Interviewer: The target is lysozyme: MSALPREIPDAAAELVMAWEGRRLEAYRDSGGVWTIGFGHTAPGFGKGFKISLVIALAWLLEDLQIAAERLEKRIGREVVDRLTDNQYAALLSFVFNLGAGADWTIWKLLREGRFDEVPNQMARFVHAGGVKLKGLVNRRAAEIQLWRSGPT

The starting minibinder is: DIIDKMFKLLAGVLSEEEQLKLLKKIKKEASEDDIKKFTSISPDEMADKHLEEMKKNGQDENVNVSREQIKEIYKGFFRALKKNPKFLIFLVLI

Predicted structure:
Amino acid sequence: MSALPREIPDAAAELVMAWEGRRLEAYRDSGGVWTIGFGHTAPGFGKGFKISLVIALAWLLEDLQIAAERLEKRIGREVVDRLTDNQYAALLSFVFNLGAGADWTIWKLLREGRFDEVPNQMARFVHAGGVKLKGLVNRRAAEIQLWRSGPT
Amino acid sequence: DIIDKMFKLLAGVLSEEEQLKLLKKIKKEASEDDIKKFTSISPDEMADKHLEEMKKNGQDENVNVSREQIKEIYKGFFRALKKNPKFLIFLVLI
Repeated sequence: MSALPREIPDAAAELVMAWEGRRLEAYRDSGGVWTIGFGHTAPGFGKGFKISLVIALAWLLEDLQIAAERLEKRIGREVVDRLTDNQYAALLSFVFNLGAGADWTIWKLLREGRFDEVPNQMARFVHAGGVKLKGLVNRRAAEIQLWRSGPT
Repeated sequence: DIIDKMFKLLAGVLSEEEQLKLLKKIKKEASEDDIKKFTSISPDEMADKHLEEMKKNGQDENVNVSREQIKEIYKGFFRALKKNPKFLIFLVLI
């Protein structure tokens, strides 16, 4: 019931850093989007642009806060506060990667307290551009593992 | 000068290895007053110092970034520092 945002768990930052990698020079991803740091995208970056490690980490933490806001918009603060830190970190990594589509079944499950069913919904999000990607399968598996490593 | 080292660290002109070494030195040598002074610098001044460091290191050619984009980087950086008291702890882990 705190008015303050829930603190981002260390595990969320660690998981996103592991899966996004660290790039200190701007590059174009497979979709042609300029990307830098830990998966950070924004308009206006270009060839040859570089950042420091310190800036990359600052952006990672801000981007995780944006993911947290998106998650809270979907499930409400009361549900967020019922998550373990590991469950919260897993969902933050999930939203960081995919966004938070308004009509996704996973939000209904969370609002109804059906936490045991969440891994099966997470496992479904393995496509990019209609193509199933092994990298996404593996990323979801790591998030699900973290989700399950909280209280049994 | 610790402040000058901080400008050089953040400007992205150093290799990753050099950044880690400089960060370690700053963590050992910086006073609380140094940190306070640094965090009081405006995003405009930070952008000017960033561009200065790029020029000193021959890294201003063929770089597609504007001063306003660099200013936005530092606005975001200071926002992250304010919102994340554990940010400095994360730097230790890197």

Designer: All structures and binding changes here are computed predictions, not measurements.

Interviewer: The first mutant has aspartate in place of Asn62, a binder loop residue that grazes the target's Lys47 and Gly48. What happens?

Designer: Expected binding is unchanged. Aspartate sits just as loosely, probably too far out for its charge to matter. The starting design remains the reference.

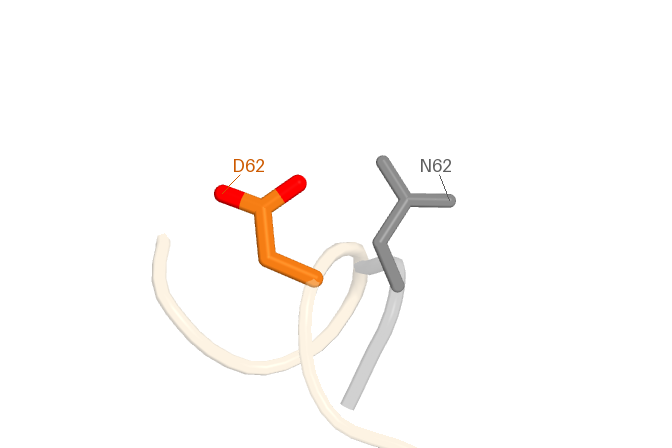
Aspartate in place of Asn62, with no target residue near enough to draw; close-ups show old side chains gray, new ones orange and target residues blue. Only one of the repeated predictions is pictured each time, with dashes for its possible hydrogen bonds; the text counts only contacts that most of the models share.

Interviewer: What about lysine in place of Ile3, which has no lasting target contact, with aspartate in place of Asn84, which hydrogen-bonds to target Gln65?

Designer: That is expected to be a weaker binder, so we drop it. Lys3 makes no steady contact either, and Asp84 only brushes target Leu61 and Gln65. The lost hydrogen bond may be the cost, though the substitutions aren't separated.

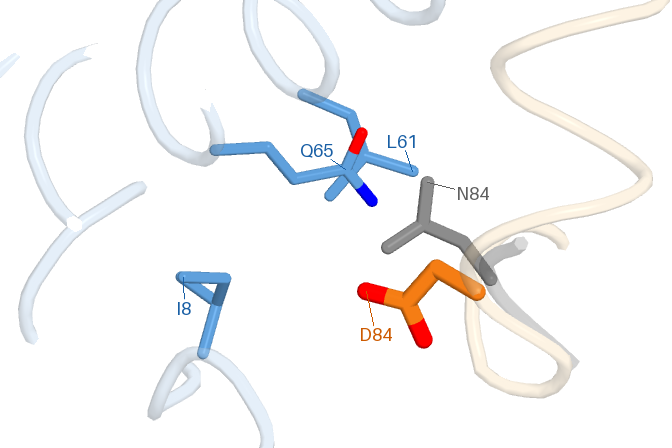
Aspartate in place of Asn84, with target Ile8, Leu61 and Gln65.

Interviewer: And glycine in place of Lys83, which skims target Gln65, plus arginine in place of Ile94, which rests on target Leu57?

Designer: Predicted binding is similar, and the reference stands. Neither new residue holds a contact, and binder Glu16 leaves target Leu24, suggesting these contacts contribute little.

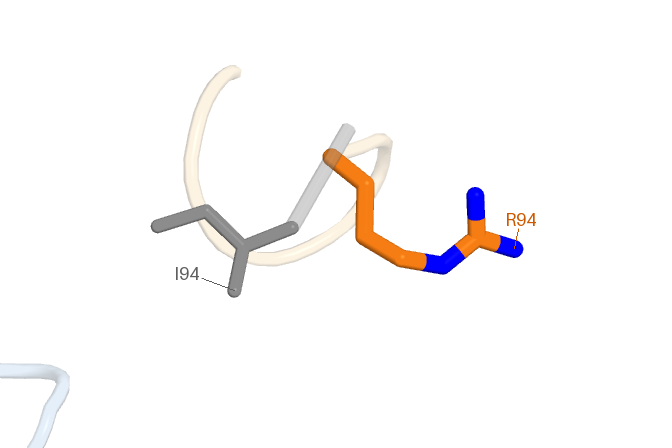
Arginine in place of Ile94, with the old binder laid onto the new pose and no target residue near enough to draw.

Interviewer: Binder Phe87 covers target Val54, Leu57, Ala58 and Leu61. What does methionine in its place do?

Designer: It is expected to bind about equally well and isn't kept. Methionine reaches only Ala58 and Leu61 of that patch, but a flexible nonpolar chain apparently suffices.

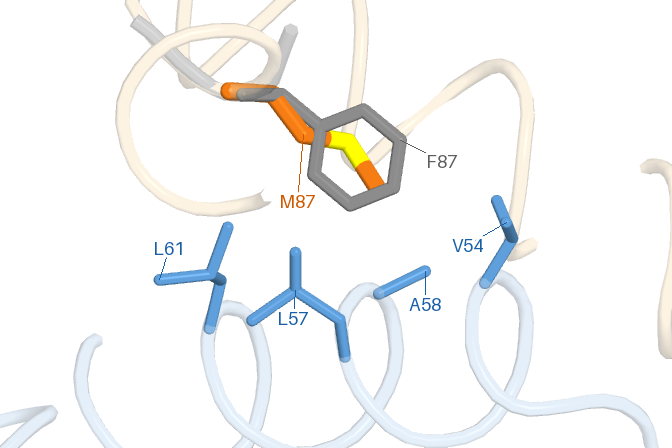
Methionine in place of Phe87, with target Val54, Leu57, Ala58 and Leu61.

Interviewer: Next is arginine in place of Gln19, with lysine in place of Tyr74. What do the originals touch?

Designer: Gln19 lies against target Ser52 and Leu53, hydrogen-bonding to the latter's backbone, while Tyr74 grazes target Ile55. We expect a much weaker binder and discard it. It has no reliable pose, so I can only guess that arginine spoils glutamine's fit or that losing tyrosine unsettles the binder's fifth helix.

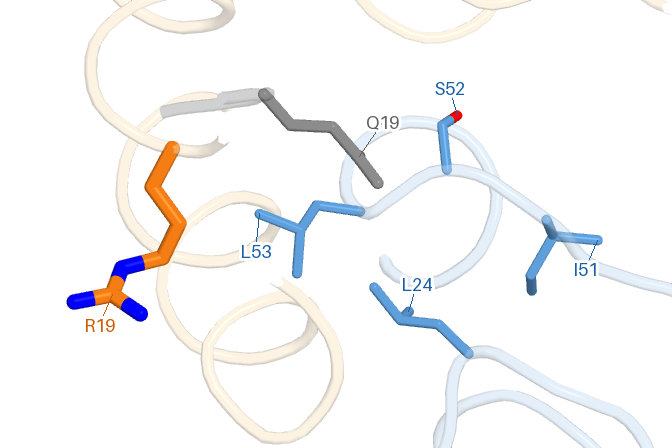
Arginine in place of Gln19, laid onto the earlier pose, with target Leu24, Ile51, Ser52 and Leu53.

Interviewer: How about glutamate in place of Asn64 and valine in place of Gly76?

Designer: Asn64 touches target Gly46 and pairs backbones with target Lys47; Gly76 hardly reaches target Glu62. This mutant is expected to be a stronger binder and becomes the reference. Glu64 pairs backbones with both Gly46 and Lys47, Val76 nestles against target Trp59 and Glu62, and binder Val63 gains target Phe49. Tighter loop pairing, added nonpolar contact or both could explain it.

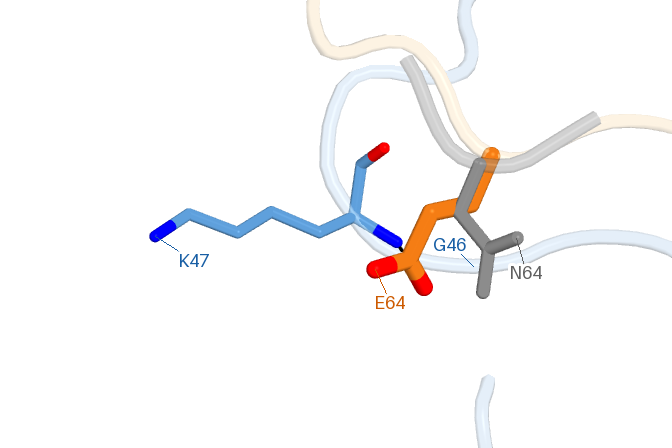
Glutamate in place of Asn64, with target Gly46 and Lys47.

Interviewer: Now tyrosine in place of that Val76, with tryptophan in place of Gly12, a loop residue skirting target Lys50, Ile51 and Ser52?

Designer: A far weaker binder is expected, with no trustworthy pose. Either large ring might crowd the interface. The reference stays.

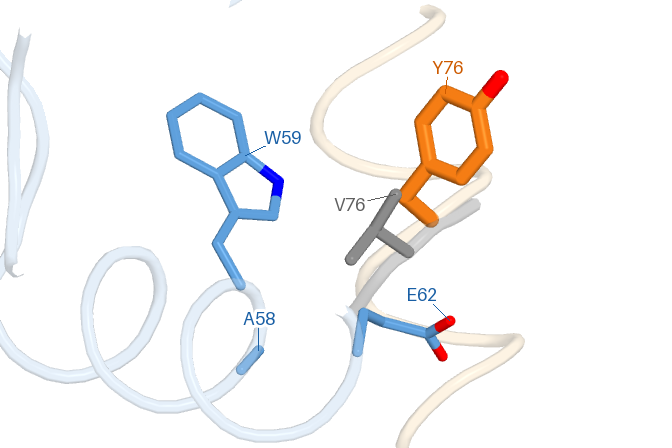
Tyrosine in place of Val76, with target Ala58, Trp59 and Glu62.

Interviewer: Binder Leu10, in the first helix, contacts target Val54 and Ile55, and its backbone hydrogen-bonds to target Ser52. What about phenylalanine in its place?

Designer: The prediction hardly moves, so leucine stays. Phenylalanine preserves those contacts, suggesting either hydrophobic shape fits.

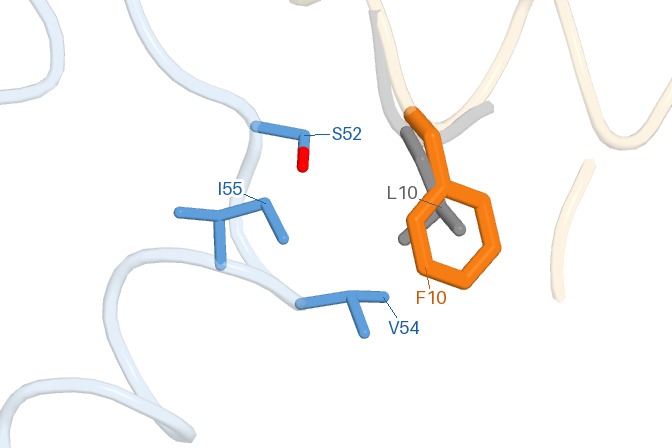
Phenylalanine in place of Leu10, with target Ser52, Val54 and Ile55.

Interviewer: And aspartate in place of Glu16, with asparagine in place of Gln19?

Designer: Glu16 forms a salt bridge with target Arg22 and touches target Leu24 and Leu53; Gln19 has its hydrogen bond to Leu53. The pair is expected to make a much weaker binder and is rejected. No dependable pose emerges. Each substitution keeps the functional group but removes a carbon, so reach may be what matters.

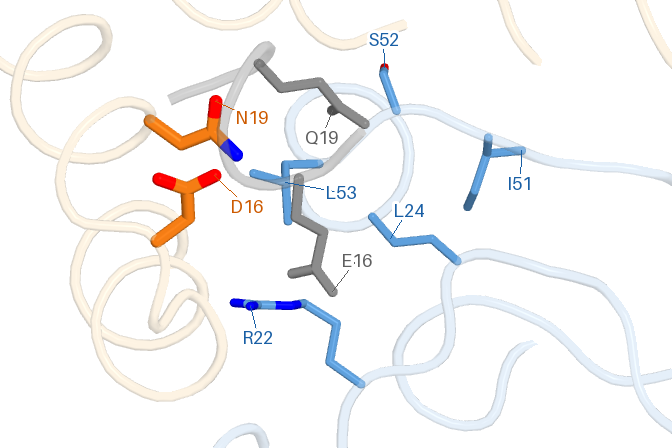
Asparagine in place of Gln19 and aspartate in place of Glu16, laid onto the earlier pose, with target Arg22, Leu24, Ile51, Ser52 and Leu53.

Interviewer: Binder Ile73 sits against target Phe49, Ile55 and Trp59, and Val76 against target Trp59 and Glu62. Suppose we put lysine in place of Ile73 and alanine in place of Val76?

Designer: Expect a far weaker binder; neither is kept. Lys73 loses Phe49 and brings charge to a greasy patch, while Ala76 scarcely reaches the target. Both plausibly hurt.

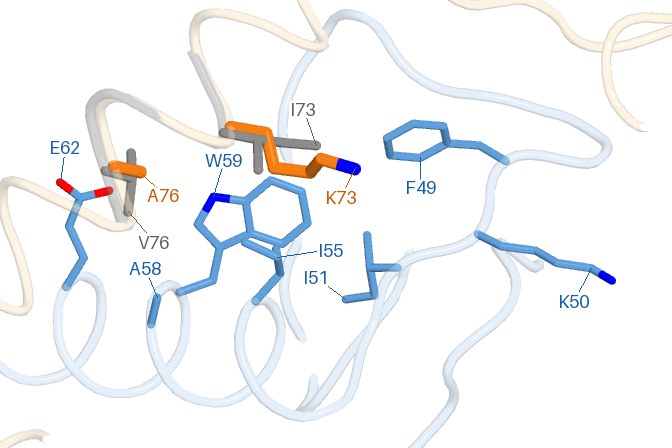
Lysine in place of Ile73 and alanine in place of Val76, with target Phe49, Ile55, Trp59 and Glu62 among those drawn.

Interviewer: What about phenylalanine in place of Leu10 again, with aspartate in place of Glu64, which pairs with target Gly46 and Lys47?

Designer: It is expected to be neither stronger nor weaker, leaving the reference as is. Phe10 keeps its nonpolar contacts but loses the bond to target Ser52. Asp64 retains the backbone pairing, which seems more important than side-chain length.

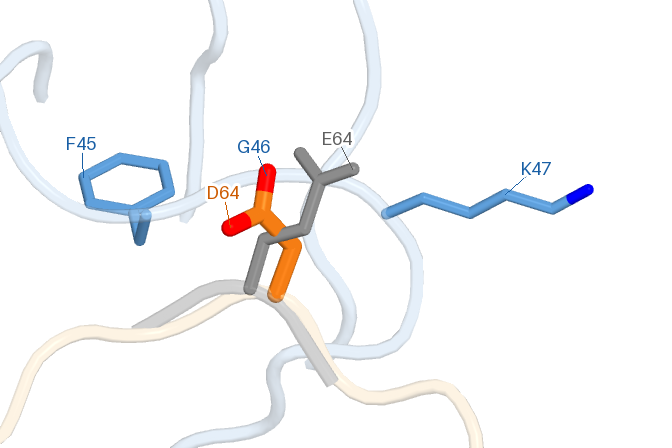
Aspartate in place of Glu64, with target Phe45, Gly46 and Lys47.

Interviewer: And tyrosine in place of Gly12, near target Lys50 to Ser52, with alanine in place of Val63, which leans on target Gly48 and Phe49?

Designer: This is expected to be a much weaker binder, and we set it aside. Tyr12 gains contact with target Leu24, Lys50 and Ile51, but Ala63 loses Phe49. Binder Glu64, Gln69 and Met-free position 73 also lose contacts, with target Gly46, Gly44 and Trp59 respectively. The ring may displace the binder, or alanine may loosen the loop's grip.

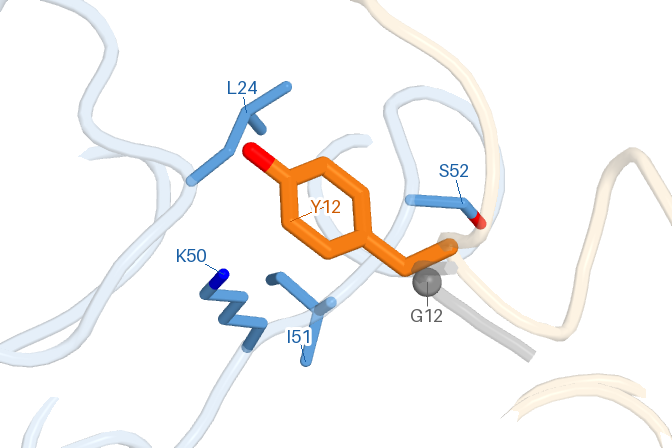
Tyrosine in place of Gly12, with target Leu24, Lys50, Ile51 and Ser52.

Interviewer: What does valine do in place of Ala80, which touches target Ala58 from the fifth helix?

Designer: On its own it gives what is expected to be a stronger binder, our new reference. Valine keeps Ala58 and adds target Leu61 and Glu62, probably filling space that alanine leaves empty.

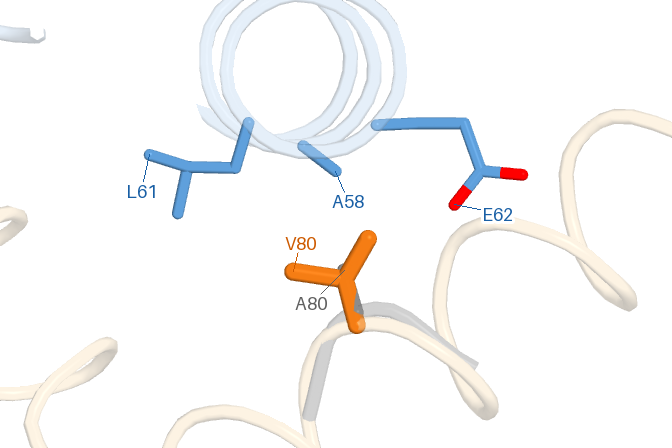
Valine in place of Ala80, with target Ala58, Leu61 and Glu62.

Interviewer: How about methionine in place of both Ile73 and Phe90?

Designer: Ile73 meets target Phe49, Ile55 and Trp59; Phe90 spans target Asp10, Ala13, Leu57 and Leu61. A stronger binder is expected, and both substitutions join the reference. Yet Met73 keeps only Ile55 and Trp59, and Met90 only Leu61. Binder Val65 gains target Phe45, while Leu10 loses its bond to target Ser52. The contacts don't explain the gain.

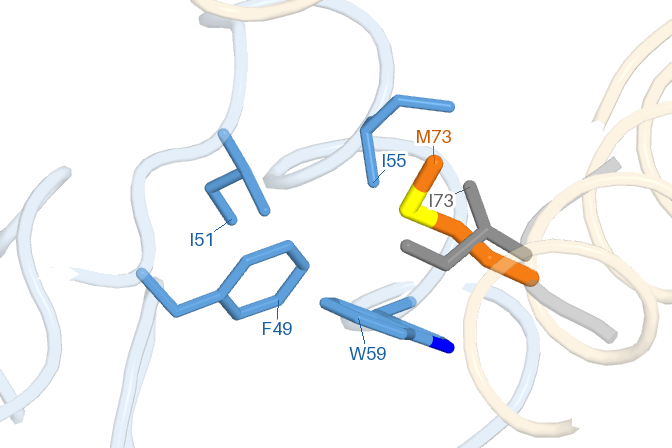
Methionine in place of Ile73, with target Phe49, Ile51, Ile55 and Trp59.

Interviewer: And valine in place of Lys83, at the fringe of target Gln65?

Designer: No real change in binding is expected, so lysine stays. Like glycine earlier, valine makes no lasting contact, suggesting a peripheral position.

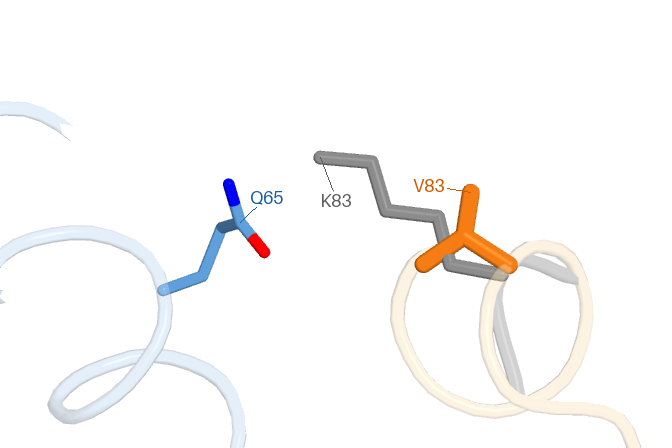
Valine in place of Lys83, with target Gln65.

Interviewer: What about glutamine in place of that Lys83, with tyrosine in place of Leu10, which rests on target Val54 and Ile55?

Designer: We expect a far weaker binder and keep the reference. Gln83 has no steady partner, and Tyr10 loses Ile55. Since position 83 tolerates other residues and position 10 accepts phenylalanine, I suspect tyrosine's hydroxyl fits poorly in this nonpolar spot.

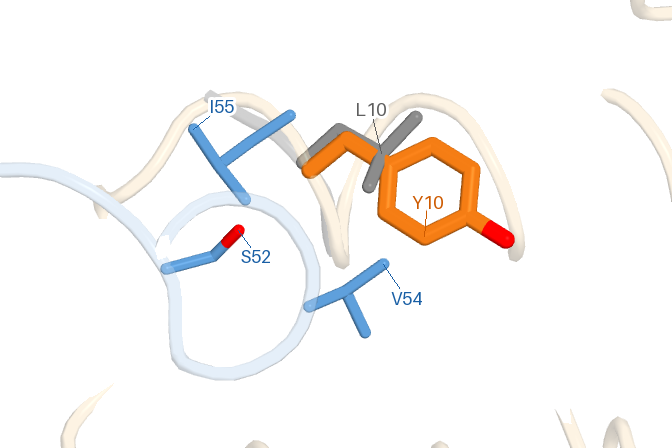
Tyrosine in place of Leu10, with target Ser52, Val54 and Ile55.

Interviewer: Then isoleucine in place of Val80, which contacts target Ala58, Leu61 and Glu62, plus lysine in place of Leu93, which contacts target Glu14 and Met17?

Designer: Expected binding stays level, and neither is adopted. Ile80 keeps valine's partners, Lys93 merely brushes target Asp10, and binder Met90 picks up target Met17. The extra carbon at 80 seems to add little, though opposing effects could cancel.

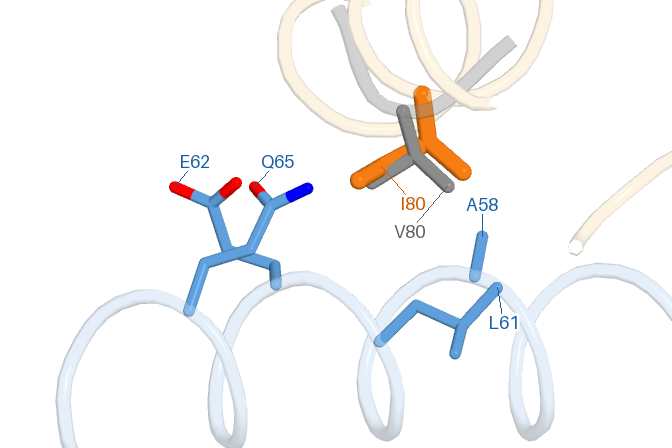
Isoleucine in place of Val80, with target Ala58, Leu61, Glu62 and Gln65.

Interviewer: And tryptophan in place of Leu9, which touches target Val54, with isoleucine in place of Phe77, which covers target Val54 and Ile55?

Designer: That mutant is expected to be a much weaker binder and is dropped. Trp9 still touches Val54, while Ile77 trades it for target Ala58. Binder Leu10 loses target Ile55, and binder Gln19 and Leu20 stop packing against target Leu53. Either change in shape may shift the helices out of register.

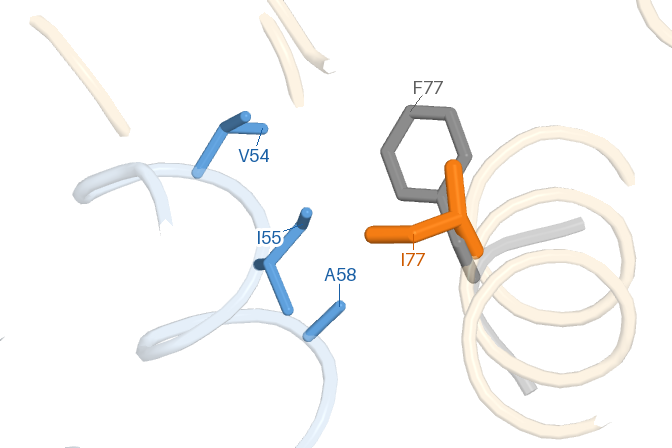
Isoleucine in place of Phe77, with target Val54, Ile55 and Ala58.

Interviewer: Which design comes out best?

Designer: The reference carrying Glu64, Met73, Val76, Val80 and Met90. It has a confidently predicted interface and is expected to be a far stronger binder than the start. Its sequence is: DIIDKMFKLLAGVLSEEEQLKLLKKIKKEASEDDIKKFTSISPDEMADKHLEEMKKNGQDENVEVSREQIKEMYKVFFRVLKKNPKFLIMLVLI

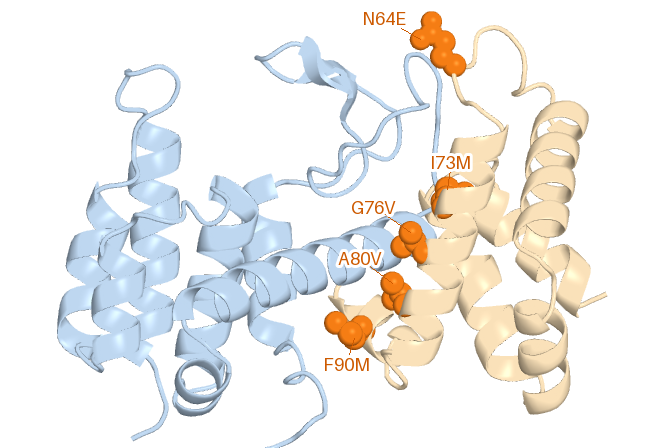
The final complex, with the target pale blue, the binder pale orange and side chains that differ from the start as orange spheres.

Interviewer: So what does this target want?

Designer: The predictions favor nonpolar cover of the target helix from Leu53 to Glu62. That means leucine or phenylalanine at binder position 10, methionine at 73 and 90, valine at 76, valine or isoleucine at 80, and phenylalanine or methionine at 87, with Leu9 and Phe77 retained.

Along the target's Gly44 to Phe49 loop, they favor backbone pairing through glutamate or aspartate at binder position 64, flanked by Val63 and Val65. Binder Glu16 and Gln19 seem best kept at their present length, to reach target Arg22 and the Leu53 backbone. Binder positions 62 and 83 look permissive.

They argue against large rings at binder positions 9, 12 and 76, tyrosine at 10, lysine at 73, aspartate at 84 and alanine at 63 or 76. Each of those warnings comes from a paired substitution, so the blame remains uncertain.